Antibody edits against a Pedobacter Arm domain

A phenylalanine on a target loop, ringed by heavy-chain side chains, is the landmark of this site. The target is an Arm DNA-binding domain-containing protein from Pedobacter, possibly just one domain of it, and the binder is an antibody Fv. Every structure and outcome here is a computed prediction, with no laboratory measurement behind it.

Target: MKKHCKLSILFWLWKAKAAKDGKAPIYARLTIDNENVEMSTGRKVLPEFWDNNSKTVKEKGVEGKKTNSHLRDMTVDSERLYTVLQSRYDQIDPGLLKMLYKNPFDQKLKLQWKKKFYPR

Starting Fv: VH: EVQLVESGGGLVRPGRSLRLSCTVSGFIFDLSAMSWVRQAPGKGLEWISFIRSELYGYTKEYAASVKGRFTISRDDSKNIAYLQMNSLKTEDTAVYYCTRGAFGFGASVFNLYFFVWGQGTTVTVSS VL: DIQMTQSPSSLSASVGDRVTITCRTSQDVYGFLAWYQQKPGKAPKLLIFDADELQTGVPSRFSGSGSGTVFTLTISSLQPEDFAAYYCQQSDDYPLTFGQGTRLEIK

Numbering is sequential along each chain. Antibody residues are marked heavy-chain or light-chain, and all others belong to the target. The parent is the best design so far.

Is the heavy-chain D30->Q variant predicted to be a stronger binder?

Result: No, it is predicted to be far weaker. In CDR-H1, heavy-chain D30 forms a salt bridge with R88 on a target helix. Glutamine is polar but uncharged, and the variant has no reliable placement on the target, suggesting that the charge pair anchors the complex.

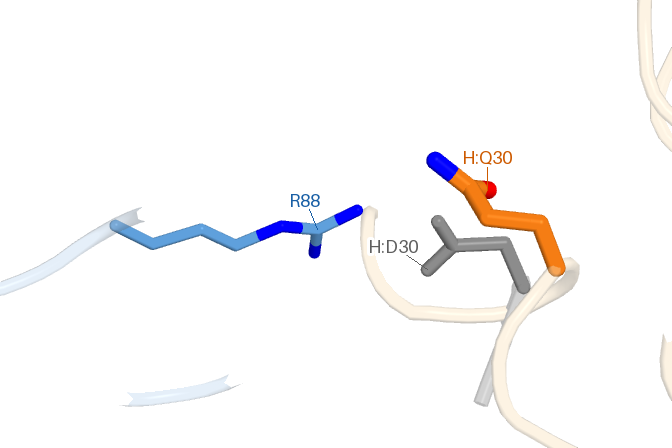
Heavy-chain D30->Q beside target R88, with the old side chain gray, the new one orange and the target blue. Here and below, any dashes link polar atoms that lie close in one sampled model; the text follows the consensus of the predictions, so the two can differ.

Is heavy-chain L31->Q with light-chain G31->E predicted to be affinity-enhancing, affinity-reducing or neutral?

Result: Affinity-reducing, as modelled. Heavy-chain L31 in CDR-H1 rests against V84 and R88, whereas glutamine only grazes V84. In CDR-L1, glutamate loses the backbone hydrogen bond that light-chain G31 makes with G42. The antibody shifts and the R88 salt bridge breaks; either edit could be responsible.

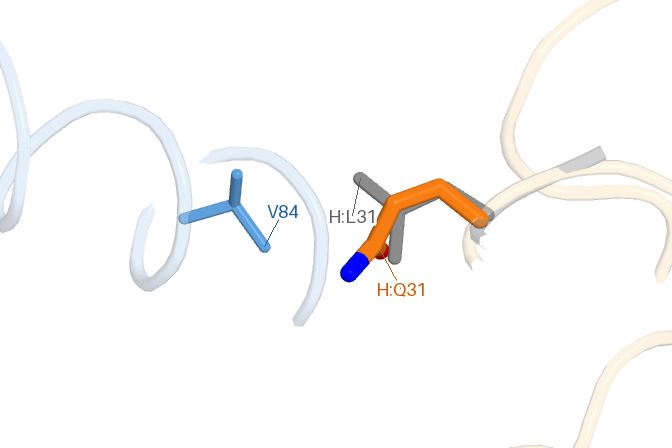
Heavy-chain L31->Q near target V84, with the old binder laid onto the new pose.

Should I expect heavy-chain D30->P, L31->N and V116->Y to boost binding?

Result: No, expect a steep decline. The edits remove the acid facing R88, the leucine against V84 and the CDR-H3 valine against F105, the landmark phenylalanine. No dependable complex emerges. Losing the acid may be enough, judging by the first variant.

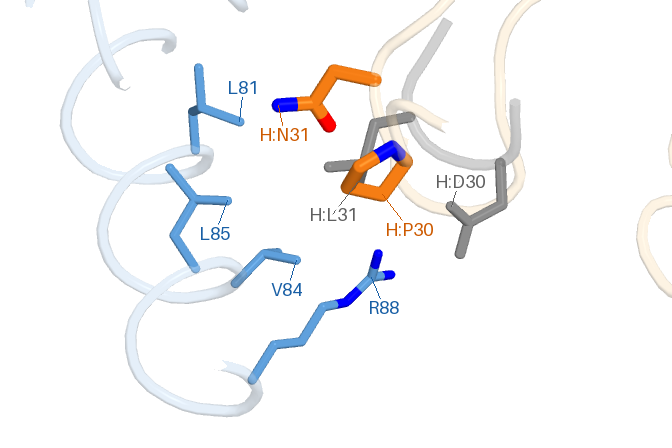
Heavy-chain L31->N and D30->P near target L81, V84, L85 and R88, with the variant laid onto the earlier design's pose.

Is the heavy-chain F115->Y variant expected to bind less well than the parent?

Result: No, comparable binding is predicted. This CDR-H3 phenylalanine lies against K102, N103 and F105. Tyrosine trades F105 for P104 and hydrogen-bonds to the K102 backbone, apparently an even exchange.

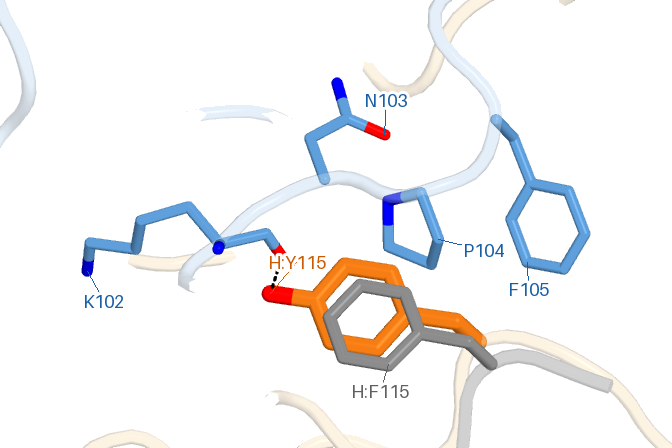
Heavy-chain F115->Y beside target K102, N103, P104 and F105.

Can heavy-chain N111->Q be regarded as beneficial for predicted binding?

Result: No, it is inconsequential. The CDR-H3 asparagine hydrogen-bonds to K102, while the longer glutamine reaches the backbone of S40 and T41 instead. One polar contact seems to substitute for another.

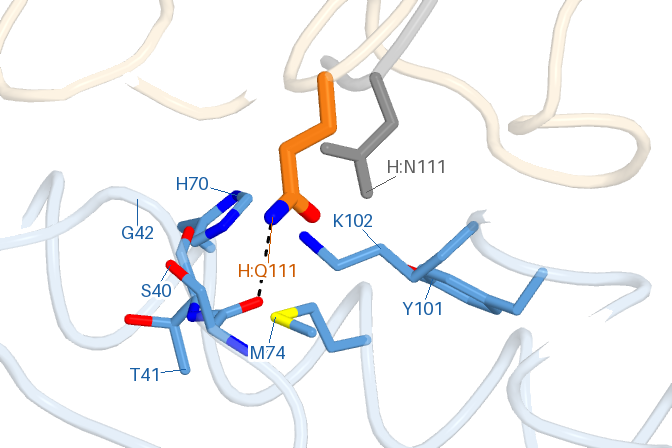
Heavy-chain N111->Q among target S40, T41, G42, H70, Y101 and K102.

Is the variant with heavy-chain D30->L, V109->T and F110->R predicted to be a stronger binder?

Result: No, it is predicted to be far weaker, and its position on the target is uncertain. In the parent's CDR-H3, heavy-chain V109 has no stable contact and heavy-chain F110 leans on H70. Leucine cannot pair with the charge of R88, so the missing aspartate is again the likeliest cause, though three edits share the outcome.

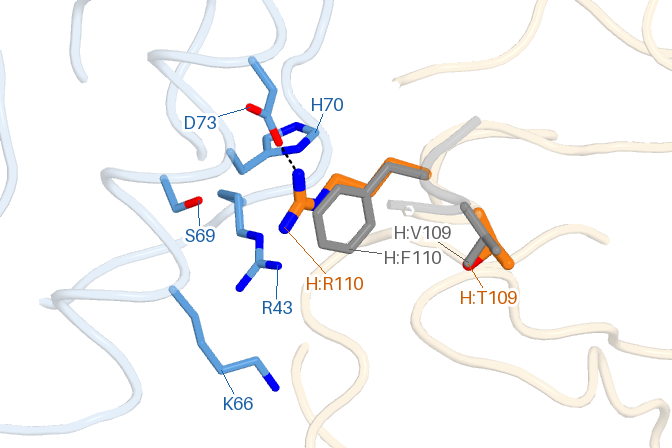
Heavy-chain F110->R and V109->T near target R43, K66, S69, H70 and D73.

Are heavy-chain R100->I, S108->T and F115->P together predicted to be affinity-enhancing, affinity-reducing or neutral?

Result: Neutral. All sit in CDR-H3. Isoleucine keeps arginine's contact with F105 but not P104, threonine brushes D73 as serine did, and proline gives up nearly all the ring's contacts. A new salt bridge between light-chain D92 and R43 may offset the losses.

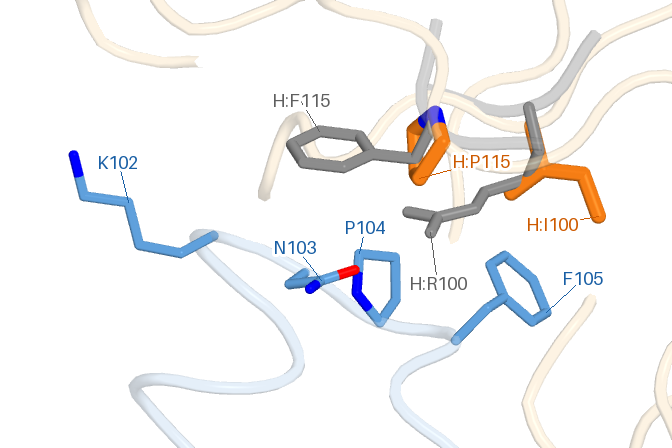
Heavy-chain F115->P and R100->I beside target K102, N103, P104 and F105.

Should I expect heavy-chain F115->L to boost binding?

Result: No, expect no change. Of the ring's partners, leucine keeps only N103, and nearby hydrogen bonds to K102 and N103 disappear. With tyrosine and proline also tolerated, this position seems to contribute less than its contacts suggest.

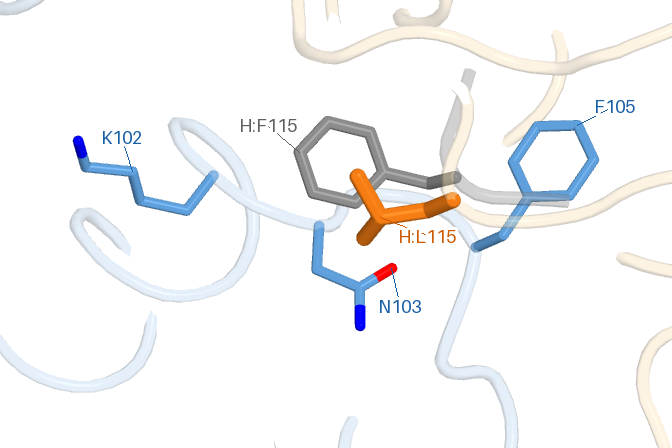
Heavy-chain F115->L beside target K102, N103 and F105.

Is the variant with heavy-chain R100->G and G101->S expected to bind less well than the parent?

Result: No, better binding is predicted, and this variant becomes the parent. At the base of CDR-H3, arginine's packing against P104 and F105 gives way to faint contacts from both new residues. The gains lie elsewhere: heavy-chain A102 meets P104, heavy-chain S108 hydrogen-bonds to D73, and light-chain T56 hydrogen-bonds to D106. The pair may let the loop settle differently.

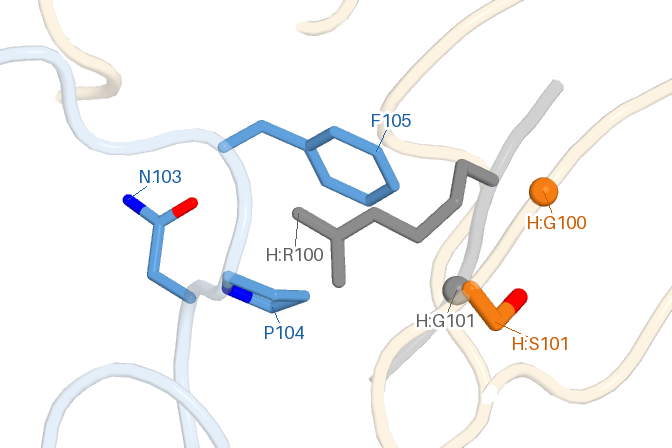
Heavy-chain R100->G and G101->S beside target N103, P104 and F105.

Can heavy-chain F110->R alone be regarded as beneficial for predicted binding?

Result: Yes, it is beneficial, and it is carried forward. In this parent the phenylalanine has no lasting contact. Arginine lies along K66, while light-chain Y30 gains a backbone hydrogen bond with R43. Neighboring positive charges should repel, so the contacts explain the gain poorly. The edit's earlier appearance, alongside heavy-chain D30->L, was evidently a poor guide to its effect here.

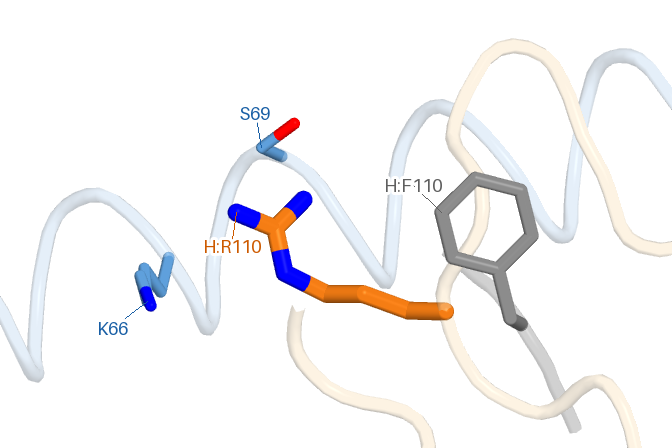
Heavy-chain F110->R near target K66 and S69.

Is the variant with heavy-chain G104->T and F105->Y plus light-chain G31->V predicted to be a stronger binder?

Result: No, it is predicted to be weaker. Both original CDR-H3 residues only skim D77. Threonine adds contact with L81 and Y101, including a hydrogen bond to the latter's backbone, while tyrosine finds no regular partner. Valine meets G42. However, backbone hydrogen bonds from heavy-chain G106 to D77 and light-chain Y30 to R43 vanish. Replacing flexible glycines with branched residues may strain the loops, but no single edit can be blamed.

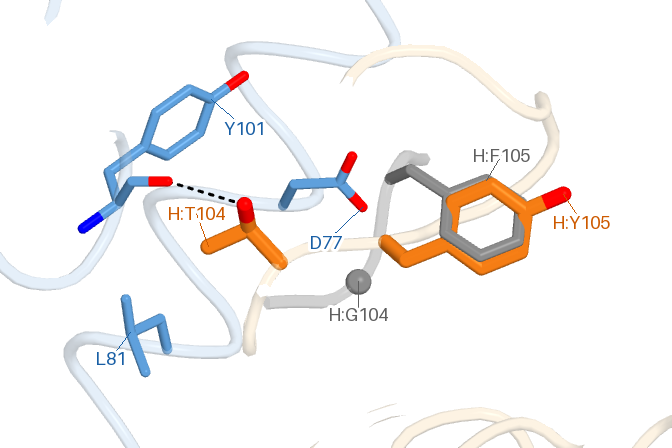
Heavy-chain G104->T and F105->Y near target D77, L81 and Y101.

Is heavy-chain A107->L with light-chain G31->S and L96->A predicted to be affinity-enhancing, affinity-reducing or neutral?

Result: Affinity-enhancing, as modelled, and all three edits enter the parent. Where the CDR-H3 alanine had no consistent contact, leucine nestles against D73, V76 and D77 on a helix, and its backbone hydrogen-bonds to D77. Serine touches G42, while light-chain position 96 in CDR-L3 has no steady contact before or after. Heavy-chain F103 also gains contact with L100 and P104. The leucine is a plausible contributor, though the credit is shared.

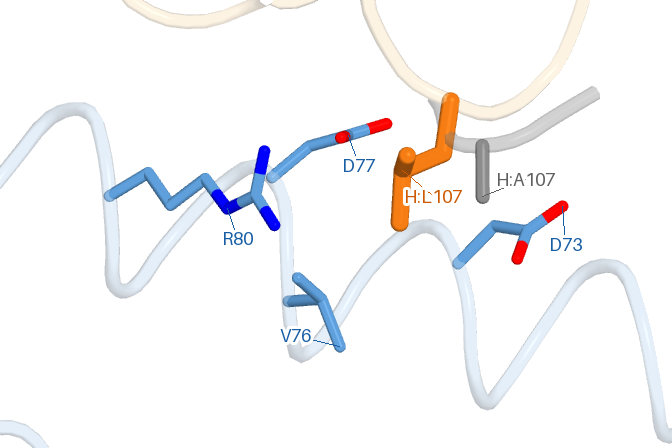
Heavy-chain A107->L beside target D73, V76, D77 and R80.

Should I expect heavy-chain L107->H to boost binding?

Result: No, expect a decline. Histidine holds none of leucine's helix contacts, and heavy-chain F103 loses its packing against L100. A flat, polar ring probably fits this patch less well.

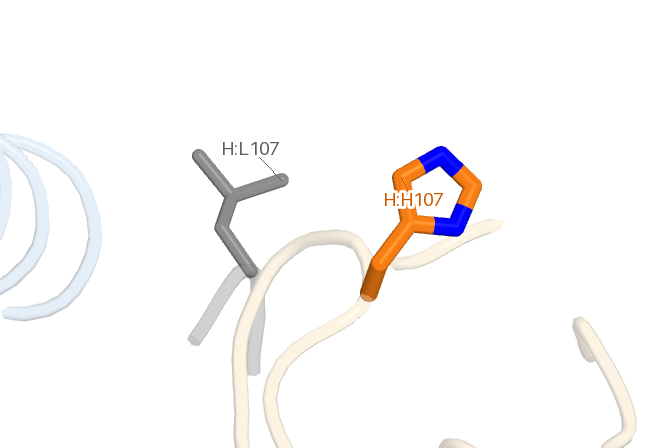
Heavy-chain L107->H, with the old binder laid onto the new pose and no target residue close enough to draw.

Is the heavy-chain L107->K variant expected to bind less well than the parent?

Result: Yes, weaker binding is predicted. Lysine might seem suited to D73 and D77, yet it makes only glancing contact with them and loses V76. Together with histidine, this suggests the patch rewards nonpolar shape more than charge.

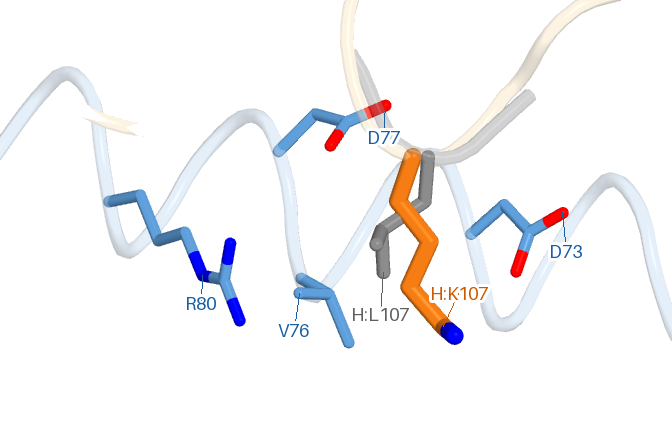
Heavy-chain L107->K beside target D73, V76, D77 and R80.

The best design carries heavy-chain R100->G, G101->S, A107->L and F110->R with light-chain G31->S and L96->A. It is predicted to bind far better than the start, with a confidently modelled interface.

Final Fv: VH: EVQLVESGGGLVRPGRSLRLSCTVSGFIFDLSAMSWVRQAPGKGLEWISFIRSELYGYTKEYAASVKGRFTISRDDSKNIAYLQMNSLKTEDTAVYYCTGSAFGFGLSVRNLYFFVWGQGTTVTVSS VL: DIQMTQSPSSLSASVGDRVTITCRTSQDVYSFLAWYQQKPGKAPKLLIFDADELQTGVPSRFSGSGSGTVFTLTISSLQPEDFAAYYCQQSDDYPATFGQGTRLEIK

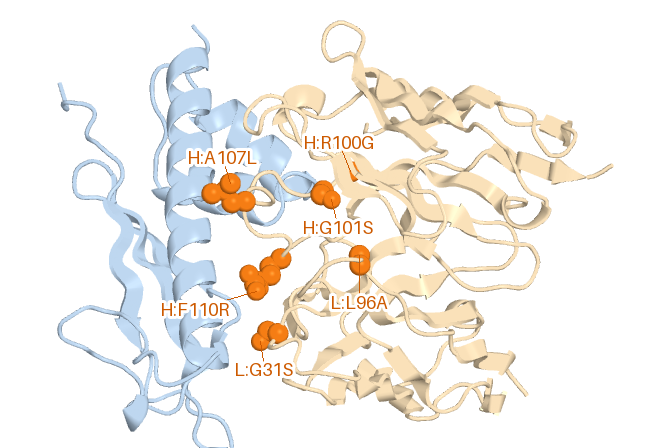
The final complex, with the target pale blue, the binder pale orange and side chains that differ from the start as orange spheres.

The predictions favor aspartate at heavy-chain 30 facing R88, and leucine at heavy-chain 107 against D73, V76 and D77. They also favor small residues at heavy-chain 100 and 101, tested as a pair, and arginine over phenylalanine at heavy-chain 110. The best model retains heavy-chain L31 against V84, heavy-chain F103 against L81, L100 and P104, and light-chain acids paired with K102, though none was tested alone. Heavy-chain 111 and 115 appear tolerant. Avoid removing the acid at heavy-chain 30 or placing histidine or lysine at heavy-chain 107, and be wary of glutamate or valine at light-chain 31, each seen only in a combination predicted to bind less well.